A tyrosine stands out on a long helix of this target, its aromatic ring ringed by leucines and isoleucines that offer a binder little except greasy surface. The target is an OmpA-like domain-containing protein from Sedimenticola, and the binder is a minibinder of 67 residues. Domains of this family typically attach to the bacterial cell wall.

Target sequence: MIGMLLAGNASAYGGDQESPQGLEQWQQPWSGESADTTDYRETWQGAGIGAIAGAIIGGPPGFIVGAAGGGLLGRHRGLEADLHSTRQAMAQLSQAERVKSGQLQTLTRQLAAAQSDYRQRLEVIARGFVQRIHFRTGETTLEPEDRQDLAELAAMLRTLDEWRIVLHAHADRRGGQGANQALSAARAEVVSHALIQQGVQPARISRQAHGETAARYSVNDPEGLVYDRQVVIRLQVGGAP

Starting binder sequence: MPKRPKRKSKRIQAFKEYLIEMLGPILKIAKKIIEHTDPDDDDDPEDIKNLKKSVEELEKMLKKLQS

Backbone model:
Amino acid sequence: MIGMLLAGNASAYGGDQESPQGLEQWQQPWSGESADTTDYRETWQGAGIGAIAGAIIGGPPGFIVGAAGGGLLGRHRGLEADLHSTRQAMAQLSQAERVKSGQLQTLTRQLAAAQSDYRQRLEVIARGFVQRIHFRTGETTLEPEDRQDLAELAAMLRTLDEWRIVLHAHADRRGGQGANQALSAARAEVVSHALIQQGVQPARISRQAHGETAARYSVNDPEGLVYDRQVVIRLQVGGAP
Amino acid sequence: MPKRPKRKSKRIQAFKEYLIEMLGPILKIAKKIIEHTDPDDDDDPEDIKNLKKSVEELEKMLKKLQS
Repeated sequence: MIGMLLAGNASAYGGDQESPQGLEQWQQPWSGESADTTDYRETWQGAGIGAIAGAIIGGPPGFIVGAAGGGLLGRHRGLEADLHSTRQAMAQLSQAERVKSGQLQTLTRQLAAAQSDYRQRLEVIARGFVQRIHFRTGETTLEPEDRQDLAELAAMLRTLDEWRIVLHAHADRRGGQGANQALSAARAEVVSHALIQQGVQPARISRQAHGETAARYSVNDPEGLVYDRQVVIRLQVGGAP
Repeated sequence: MPKRPKRKSKRIQAFKEYLIEMLGPILKIAKKIIEHTDPDDDDDPEDIKNLKKSVEELEKMLKKLQS
């Protein structure tokens, strides 16, 4: 799965999400007119762990490309010495500093490439995440194991603090449309409340109650109806609400 | 005691493992950059100090994901 997405995206961006522009720049026709350094941090804000990785890299694009070299070149200038034997020693030290600076530039480019690859793969993986919680007929009760699974999900979401959660709640085809709308809304609320009690901020959770409108199974298929009585949990990589 | 469907716990664990795998190259390269600086130099440039701190925070986050 991941390999197919890498093959599809590399050529369009020139190895970076910013070429041809990035998702944010693609949607903003004049984004190239903004201040350069702040745009780099905005590029990372869509990927929860990416905000931490952005801080690791020092935020602005200048850190990735130029900053690693700057510190080493500053130390290089601190050498002072005699006239004759010093000229040979300075030439050798200067060559060693150029080799070291070149190695750091290579590593800095490799880091930028790894971050770009991470960002591209992150959106694919987030979109593929689906967790389903099923309910008994007419009930909104979370079984103990479902509560435990939600606690594990919440712990992960506290670490991935820029991600959003979308809850899609459903009922089976039995009963009236209004009752099923209310039932599905109550199921979404119960799941949302369990996540909130485990430390997920309420603003990160969106709920959609669908009643029976997405139900797939006949009322004559009791085993199938179980699949309709569910809350579907999806993740979105995004900025702060 | 009602049945415990183990499938949901395995799904979250697999998702965490993908995230950890994806962050591995970033951490490895960042550590190599740090290794190319003087290990005890108190006058490290601001960007190197930030990178060292960011590596610590990323390692803490990876530990949380693995627990």

That tyrosine is the target's Tyr118. In the starting model, the binder's first helix lies along it, with Met22, Leu23 and Ile26 all touching the ring. Towards one end, the same helix reaches the target's Leu107 and Leu111. Towards the other, it meets a mixed patch where hydrophobic Phe129, Met156 and Trp163 sit near polar or charged Gln131, Asp149 and Glu152. The binder's second helix makes only scattered contacts.

The effect of each sequence change is inferred from how a structure prediction model rates the interface, so structures and outcomes alike are computed, not measured. Whether any of these designs really binds is unknown. Each variant is compared with the current lead, which at first is the starting design.

## Variant 1: Met22Gln

Binder Met22 sits midway along helix 1, against the target's Tyr118, Arg121, Leu122 and Ile125. The substitution puts a polar amide in place of its flexible, hydrophobic side chain.

Judged against the current lead, Met22Gln is predicted to confer much diminished binding to the target. The starting design stays the lead. The model does not settle on a trustworthy placement for this variant, so Gln22 has no contacts worth reading. A likely reason is that a polar side chain gives up too much hydrophobic contact in this largely greasy stretch.

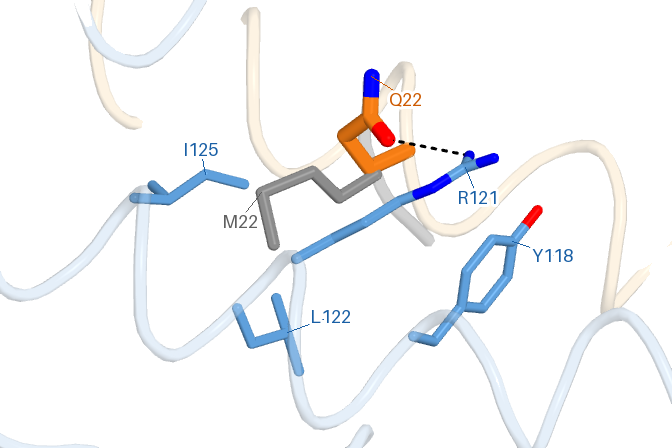
The binder substitution Met22Gln, old side chain gray and new one orange, with the target's Tyr118, Arg121, Leu122 and Ile125 in blue. The close-ups each come from a single predicted structure, whose polar contacts are dashed; the text counts only contacts that most of the models share.

## Variant 2: Ala30Lys

Binder Ala30 lies further along helix 1, where its small methyl group only grazes the target's Leu111. Lysine brings a long chain with a positive charge at its tip.

The sequence containing Ala30Lys is predicted to bind the target more tightly, and it becomes the current lead. The side chain of Lys30 now hydrogen-bonds to the backbone of the target's Ile56 and lies along Leu111. The pose also shifts: binder His36 gains contact with the target's Gln103, while binder Ser9 loses its hydrogen bond to Glu152. The gain plausibly comes from reach, since lysine can touch surface that alanine is too short to meet.

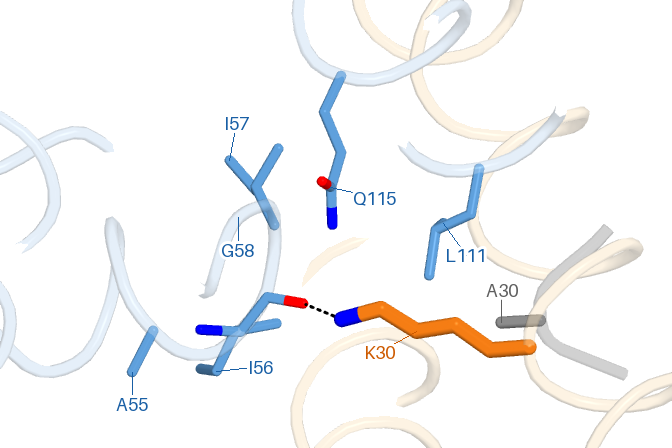
The binder substitution Ala30Lys beside the target's Ala55, Ile56, Ile57, Gly58, Leu111 and Gln115.

## Variant 3: Ile33Met

Binder Ile33, about one helical turn beyond position 30, rests against the target's Leu107 and Leu111. Methionine is also hydrophobic, but longer and unbranched.

Here's what Ile33Met is predicted to do to this binder: it keeps affinity about unchanged. The current lead stays in place. Met33 holds both leucines and adds the target's Pro61, in a slightly shifted pose. One hydrophobic side chain replaces another here, which probably explains why so little changes.

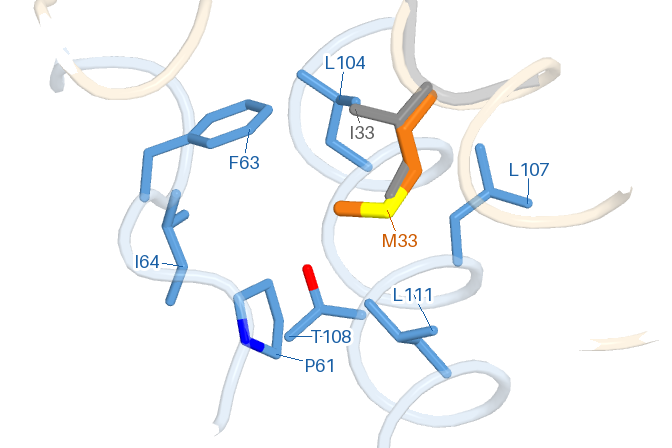
The binder substitution Ile33Met near the target's Pro61, Phe63, Ile64, Leu104, Leu107, Thr108 and Leu111.

## Variant 4: Lys6Ile with Leu23Phe

Binder Lys6, in the loop before helix 1, has no lasting contact with the target. Binder Leu23 touches the target's Ile57 and Tyr118. The two substitutions offer isoleucine at the first position and a bulkier aromatic ring at the second.

If Lys6Ile and Leu23Phe are made together, the binder is predicted to bind the target much worse, so the lead is kept. Ile6 still finds no lasting contact. Phe23 keeps Tyr118 but loses Ile57, and binder Ile29 loses the target's Leu107 as the pose shifts. Phenylalanine may be too large to settle where leucine did, although the pair leaves the blame unassigned.

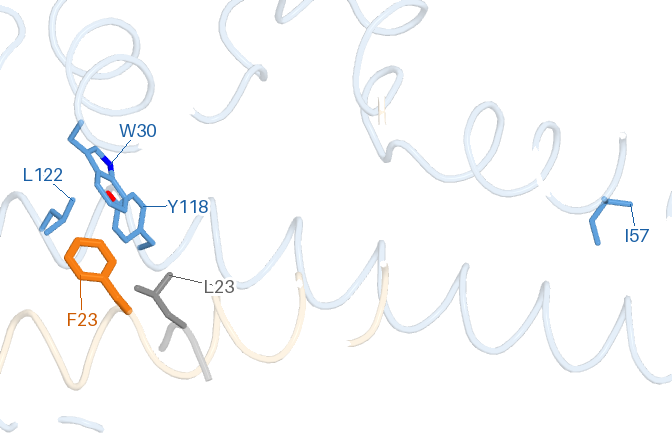
The binder substitution Leu23Phe with the target's Trp30, Ile57, Tyr118 and Leu122.

## Variant 5: Arg11Asn with Leu23His

Binder Arg11, near the start of helix 1, makes no lasting contact in the current lead. Leu23 again faces the target's Ile57 and Tyr118. This variant puts a short amide at position 11 and a polar aromatic ring at position 23.

Judged against the current lead, Arg11Asn with Leu23His is predicted to confer much diminished binding to the target, and the lead does not change. Both new residues do make hydrogen bonds: the side chain of Asn11 to the backbone of the target's Val130, and His23 to Tyr118. Yet contact with Ile57 disappears, as it does with phenylalanine at position 23. Binder Lys8 also loses its contacts with the target's Gln131, Arg132 and Asp146. Losing the hydrophobic fit at position 23 is a reasonable suspect, but Arg11Asn is not tested alone.

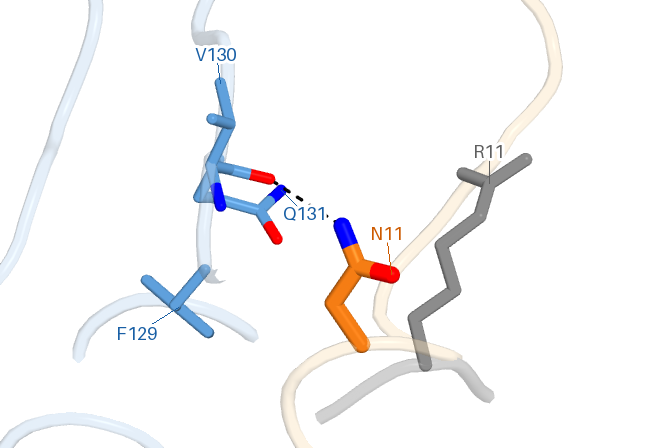
The binder substitution Arg11Asn, with the old binder laid onto the new pose, near the target's Phe129, Val130 and Gln131.

## Variant 6: Lys8Ser

Binder Lys8 opens helix 1 at the polar end of the site. It touches the target's Gln131 and Asp149, hydrogen-bonds to the backbone of Arg132 and forms a salt bridge with Asp146. Serine is short and uncharged.

The sequence containing Lys8Ser is predicted to bind the target with about the same tightness, and the lead stays. Ser8 hydrogen-bonds to Gln131 and Asp149 instead. Elsewhere, binder Pro5 reaches the target's His134, Ile48 reaches Phe63 and Met61 reaches Ile52. These new contacts may make up for the lost charge pairing.

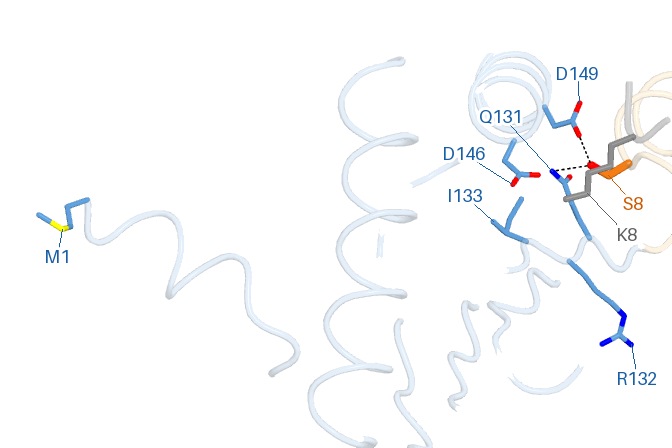
The binder substitution Lys8Ser with the target's Met1, Gln131, Arg132, Ile133, Asp146 and Asp149.

## Variant 7: Asp43Glu

Binder Asp43 sits in the loop between the helices, against the target's Ala67. Glutamate keeps the negative charge and adds one carbon of length.

Here's what Asp43Glu is predicted to do to this binder: it leaves affinity about where it was. The current lead carries on. Glu43 has no lasting contact with the target after a small shift in pose. The contact with Ala67 is probably minor, as losing it costs almost nothing.

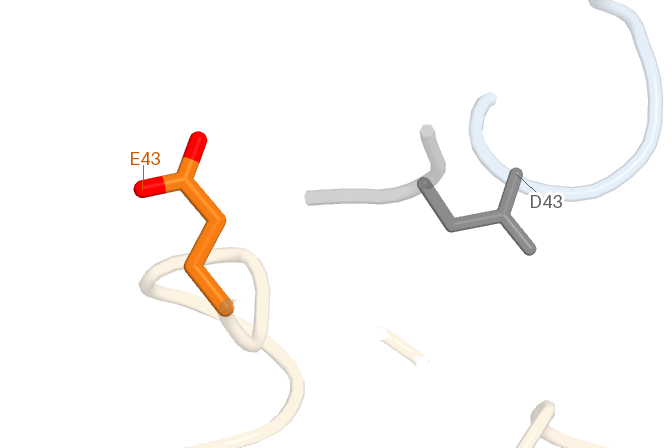
The binder substitution Asp43Glu, with the old binder laid onto the new pose and no target residue close enough to be drawn.

## Variant 8: Leu58Ser

Binder Leu58 is on helix 2 and just brushes the target's Ile56. Serine is smaller and polar.

If Leu58Ser is made, the binder is predicted to bind the target much worse, and the lead is retained. Ser58 touches nothing on the target for long, but so slight a lost contact hardly explains so large a drop. Leu58 may matter more for holding the binder's own helices together, a role the target contacts cannot confirm.

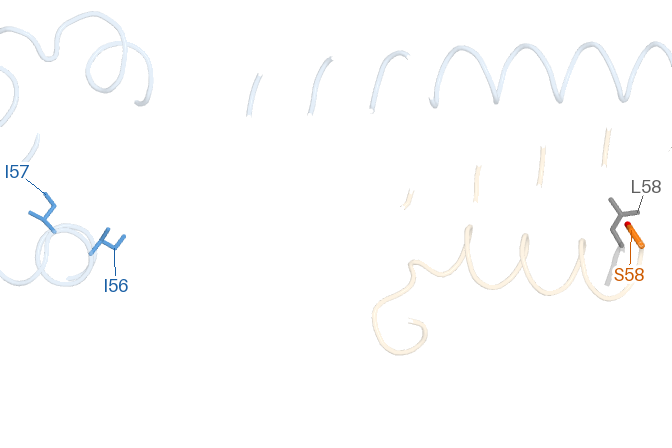
The binder substitution Leu58Ser beside the target's Ile56 and Ile57.

## Variant 9: Leu51Val

Binder Leu51, earlier on helix 2, lies against the target's Phe63. Valine is hydrophobic too, but shorter.

Judged against the current lead, Leu51Val is predicted to confer almost no change in binding to the target. The lead is not replaced. Val51 no longer reaches Phe63, and binder Ile33 loses the target's Leu111, while binder Ile12 gains Met156. The gains and losses are mixed, in keeping with the flat result.

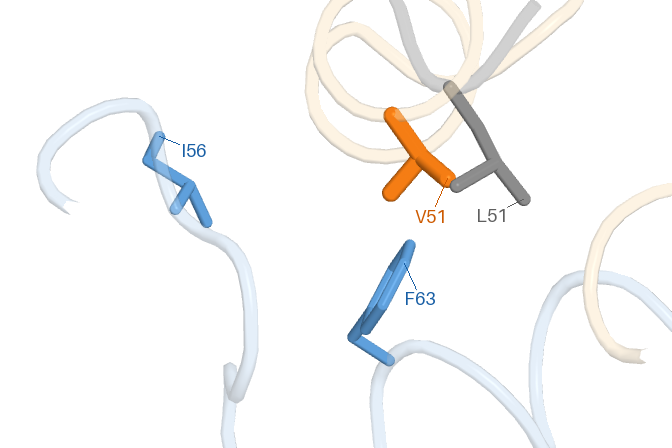
The binder substitution Leu51Val with the target's Ile56 and Phe63.

## Variant 10: Pro2Tyr with Ile12Leu

Binder Pro2, in the leading loop, has no lasting target contact. Binder Ile12, on helix 1, touches the target's Phe129, Glu152 and Leu153. The substitutions give tyrosine and leucine.

The sequence containing Pro2Tyr and Ile12Leu is predicted to bind the target about as tightly as before, and the lead stands. Tyr2 remains without a lasting contact. Leu12 keeps Glu152 and Leu153 and exchanges Phe129 for Met156, though the overall pose is different. Leucine and isoleucine are similar in size and greasiness, which fits the small effect.

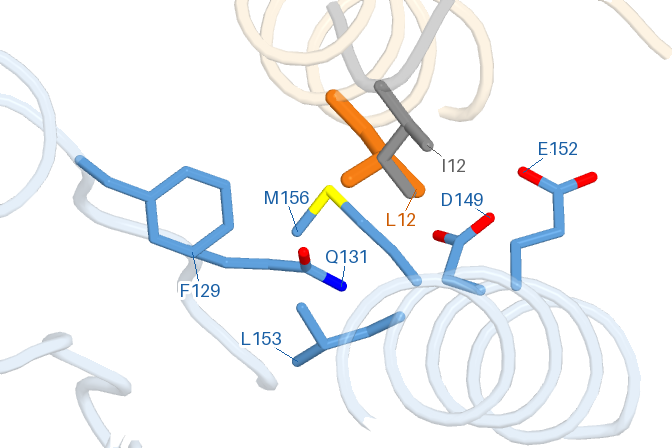
The binder substitution Ile12Leu near the target's Phe129, Gln131, Asp149, Glu152, Leu153 and Met156.

## Variant 11: Arg11Tyr with Ile29Val

Binder Arg11 has no lasting contact in the lead. Binder Ile29 lies against the target's Leu107, Gln110 and Leu111. Here an aromatic ring replaces the arginine, and valine trims the isoleucine.

Here's what Arg11Tyr with Ile29Val is predicted to do to this binder: it lowers affinity. The current lead survives. Tyr11 touches the target's Ile2 and Phe129, and its side chain hydrogen-bonds to the backbone of Val130. Val29 keeps all three of its neighbors, and binder Tyr18 gains a hydrogen bond to Arg121. Only binder Lys8 loses a contact, with Gln131. The contacts do not explain the decline, and the two substitutions are not separated.

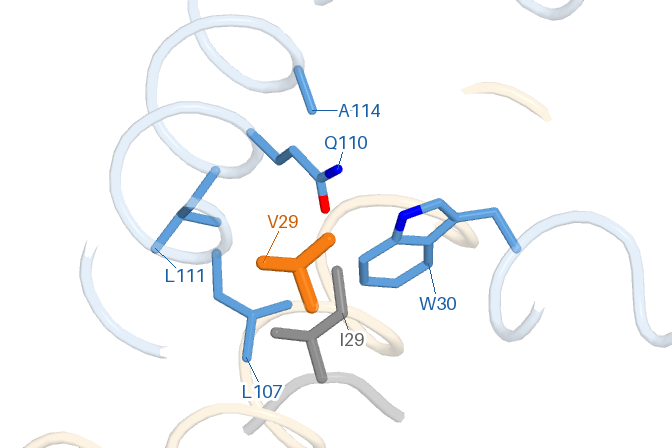
The binder substitution Ile29Val with the target's Trp30, Leu107, Gln110, Leu111 and Ala114.

## Variant 12: Ile12Glu

Binder Ile12 again starts from contact with the target's Phe129, Glu152 and Leu153. Glutamate places a negative charge close to the target's own Glu152.

If Ile12Glu is made, the binder is predicted to bind the target about equally well, and the lead is unchanged. Glu12 only skims Glu152 and Ala155. Binder Arg11 now forms a salt bridge with Glu152, and binder Arg4 meets Gln148. Binder Lys8 moves to Glu152, giving up Gln131, Arg132 and Asp146. The new contacts from positively charged neighbors may offset the lost hydrophobic ones.

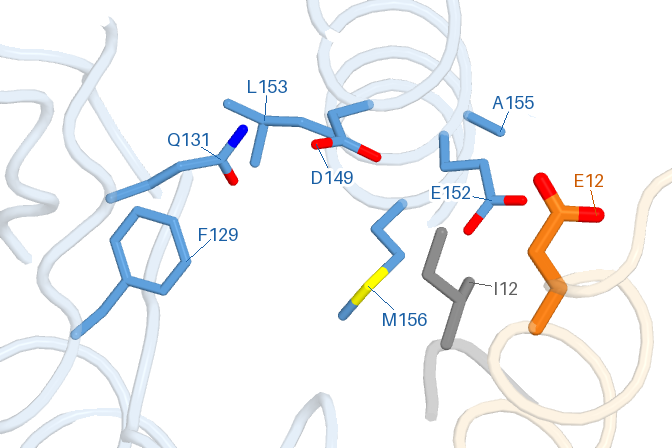
The binder substitution Ile12Glu near the target's Phe129, Gln131, Asp149, Glu152, Leu153, Ala155 and Met156.

## Variant 13: Arg11Gly

Binder Arg11, still without a lasting contact in the lead, is replaced by glycine, which has no side chain to offer.

Judged against the current lead, Arg11Gly is predicted to confer essentially no change in binding to the target. The lead holds. Gly11 lies near the target's Phe129 and Val130 with only faint contact. Binder Pro5 gains His134 and Val226, and Ile12 gains Gln131, while Lys8 loses Gln131, Arg132 and Asp149. An arginine that holds nothing firmly is probably easy to give up.

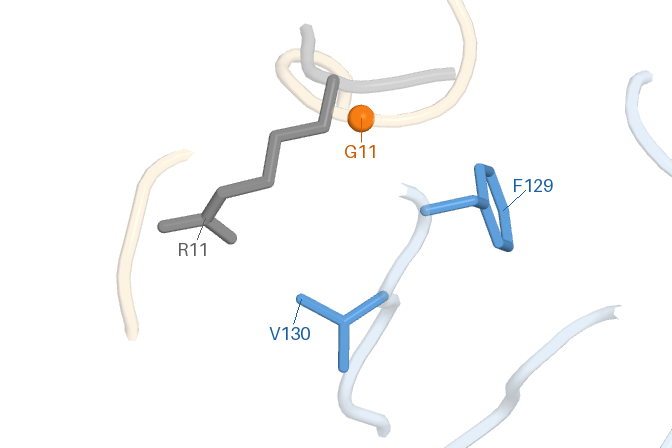
The binder substitution Arg11Gly, with the old binder laid onto the new pose, beside the target's Phe129 and Val130.

## Variant 14: His36Gln

Binder His36, at the far end of helix 1, touches the target's Gln103, Leu104 and Leu107. Glutamine is polar as well, but has no ring.

The sequence containing His36Gln is predicted to bind the target with nearly unchanged tightness, so the lead remains. Gln36 keeps both leucines and loses Gln103, while its backbone hydrogen-bonds to the target's Lys100. Keeping the two leucine contacts probably limits the effect.

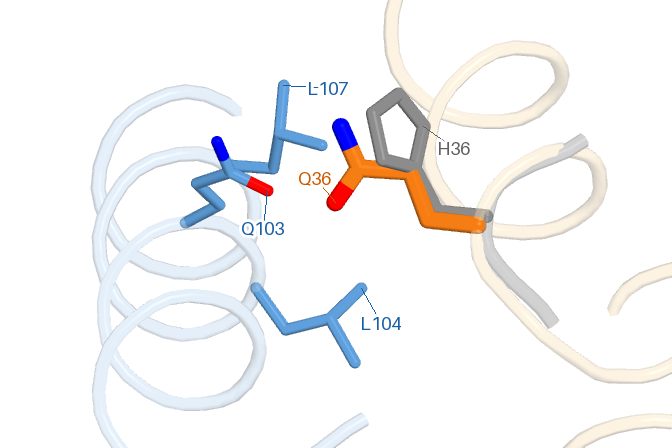
The binder substitution His36Gln, with the old binder laid onto the new pose, near the target's Gln103, Leu104 and Leu107.

## Variant 15: Leu58Phe with Met61Leu

Both positions are on helix 2. Binder Leu58 brushes the target's Ile56, and binder Met61 touches Ile57 and Thr159. The substitutions enlarge the first side chain and shorten the second.

Here's what Leu58Phe with Met61Leu is predicted to do to this binder: it lowers affinity. The current lead is kept. Phe58 gains Ile57, whereas Leu61 loses it and retains Thr159. One possibility is that position 58 has little room for a larger side chain, but the pair does not isolate either cause.

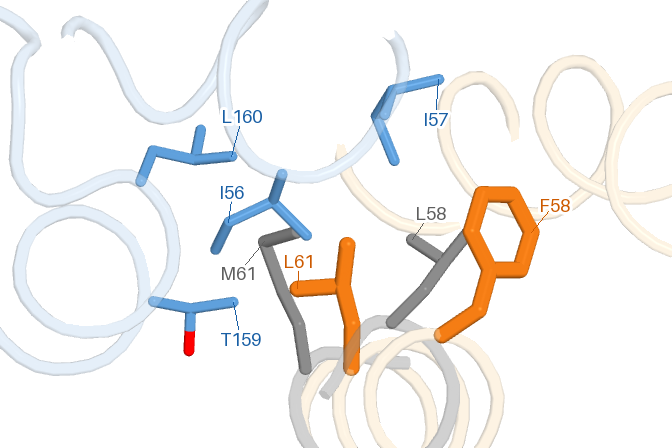
The binder substitutions Leu58Phe and Met61Leu with the target's Ile56, Ile57, Thr159 and Leu160.

## Variant 16: Asp38Ser

Binder Asp38 is in the loop after helix 1 and comes only faintly into contact with the target's Lys100. Serine removes its negative charge.

If Asp38Ser is made, the binder is predicted to bind the target about equally well. The lead stays put. Ser38 has no lasting contact, and binder Lys8 loses Gln131 as the pose shifts. Asp38 probably gains little from the nearby lysine's charge, since their contact is so weak.

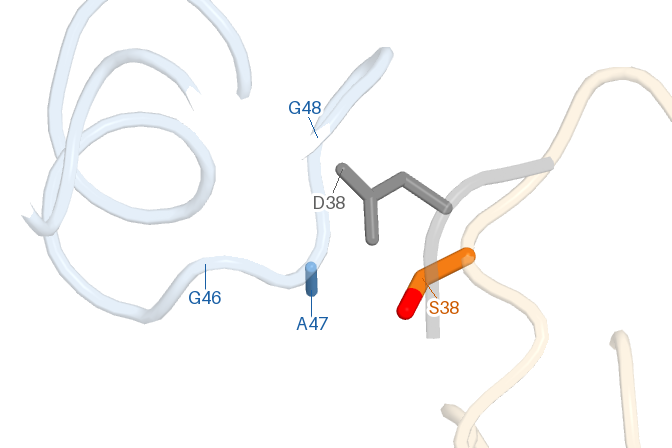
The binder substitution Asp38Ser, with the old binder laid onto the new pose, near the target's Gly46, Ala47 and Gly48.

## Variant 17: Arg11Met with Asp41Asn

Binder Arg11 has no lasting contact, and binder Asp41, in the loop, only skirts the target's Lys100. Methionine and asparagine remove a charge at each position.

Judged against the current lead, Arg11Met with Asp41Asn is predicted to confer hardly any change in binding to the target, and the lead persists. Met11 lies against the target's Phe129, while Asn41 loses its faint contact. Binder Arg4 gains His134 and Glu143, and Pro5 gains His134. The added contacts bring no predicted benefit, and nothing in the modelled interface shows why.

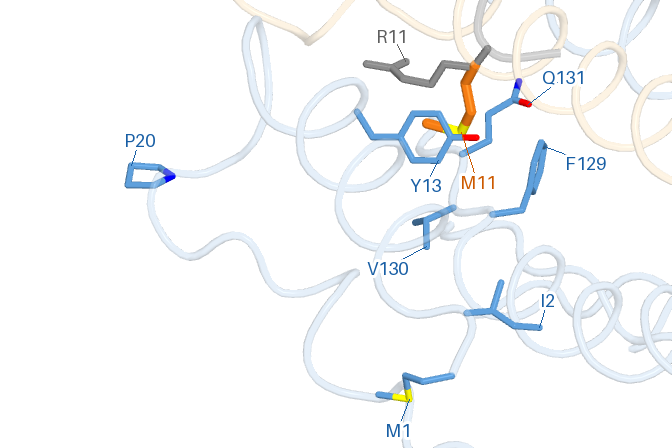
The binder substitution Arg11Met near the target's Met1, Ile2, Tyr13, Pro20, Phe129, Val130 and Gln131.

## Variant 18: Phe15Ile with Leu19Val

Binder Phe15 and Leu19 sit one turn apart on helix 1. Phe15 touches the target's Ile125, Phe129, Met156, Trp163 and Leu235, and Leu19 touches Leu160. Both substitutions bring in smaller, branched hydrophobic side chains.

The sequence containing Phe15Ile and Leu19Val is predicted to bind the target more tightly, and it becomes the current lead. Ile15 loses only Leu235, while Val19 keeps Leu160 and adds Tyr118. Binder Ser9 hydrogen-bonds to Glu152, Tyr18 to Arg121, and Ile12 meets Met156. In exchange, Lys8 loses its salt bridge with Asp146 and Met22 loses Ile125. The smaller side chains may let the helix settle more favorably, but the pair gives neither substitution sole credit.

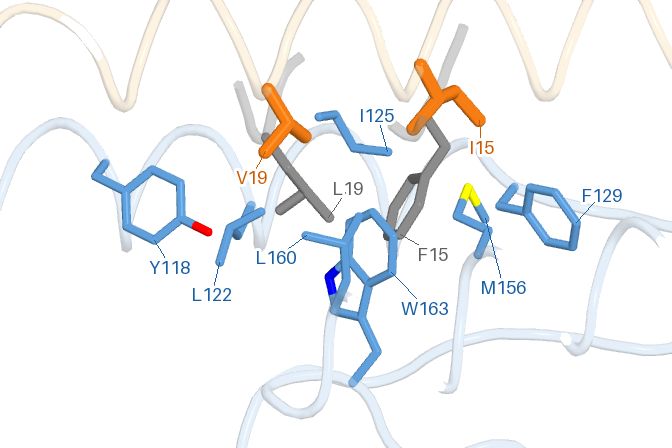
The binder substitutions Phe15Ile and Leu19Val with the target's Tyr118, Leu122, Ile125, Phe129, Met156, Leu160 and Trp163.

## The overall best

The best design carries Ala30Lys, Phe15Ile and Leu19Val together. It is predicted to bind far better than the starting design, and the model is confident of its interface.

Final binder sequence: MPKRPKRKSKRIQAIKEYVIEMLGPILKIKKKIIEHTDPDDDDDPEDIKNLKKSVEELEKMLKKLQS

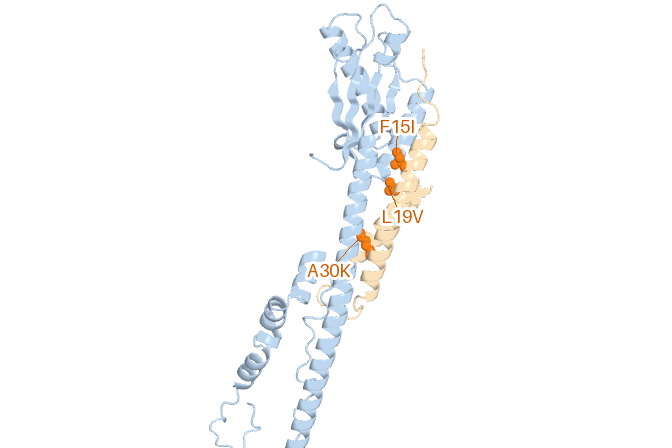
The whole final complex, target pale blue and binder pale orange, with the side chains that differ from the start as orange spheres.

## What this target wants from a binder

The predictions favor a long helix with a continuous hydrophobic face. Positions 22, 23 and 26 meet the target's Tyr118, and positions 29 and 33 meet Leu107 and Leu111. Methionine is favored over glutamine at 22. Leucine looks best kept at 23, since both variants that replace it, with phenylalanine or histidine, are predicted to be much worse, though each carries a second substitution. At 33, isoleucine and methionine serve about equally.

At 15 and 19, against the target's Ile125, Phe129, Met156, Trp163 and Leu160, the predictions favor isoleucine and valine as a pair over phenylalanine and leucine. At 30, a long, positively charged lysine is favored over alanine. In the final model it touches Leu111, without the hydrogen bond to Ile56 seen when it is first introduced.

The polar end is more forgiving. Serine replaces Lys8 and glutamate replaces Ile12 at little predicted cost. Position 11 tolerates glycine, and methionine when paired with Asp41Asn; its tyrosine and asparagine variants fare worse, but only alongside other changes. Glutamine at 36 and the single changes tried at 38, 43 and 51 also matter little.

What to avoid is a polar side chain at 22, or a casual change at 58. Leu58 hardly touches the target, yet serine there is predicted to be very costly, and phenylalanine fares worse when paired with Met61Leu. A residue's contacts with the target are therefore an incomplete guide to its importance.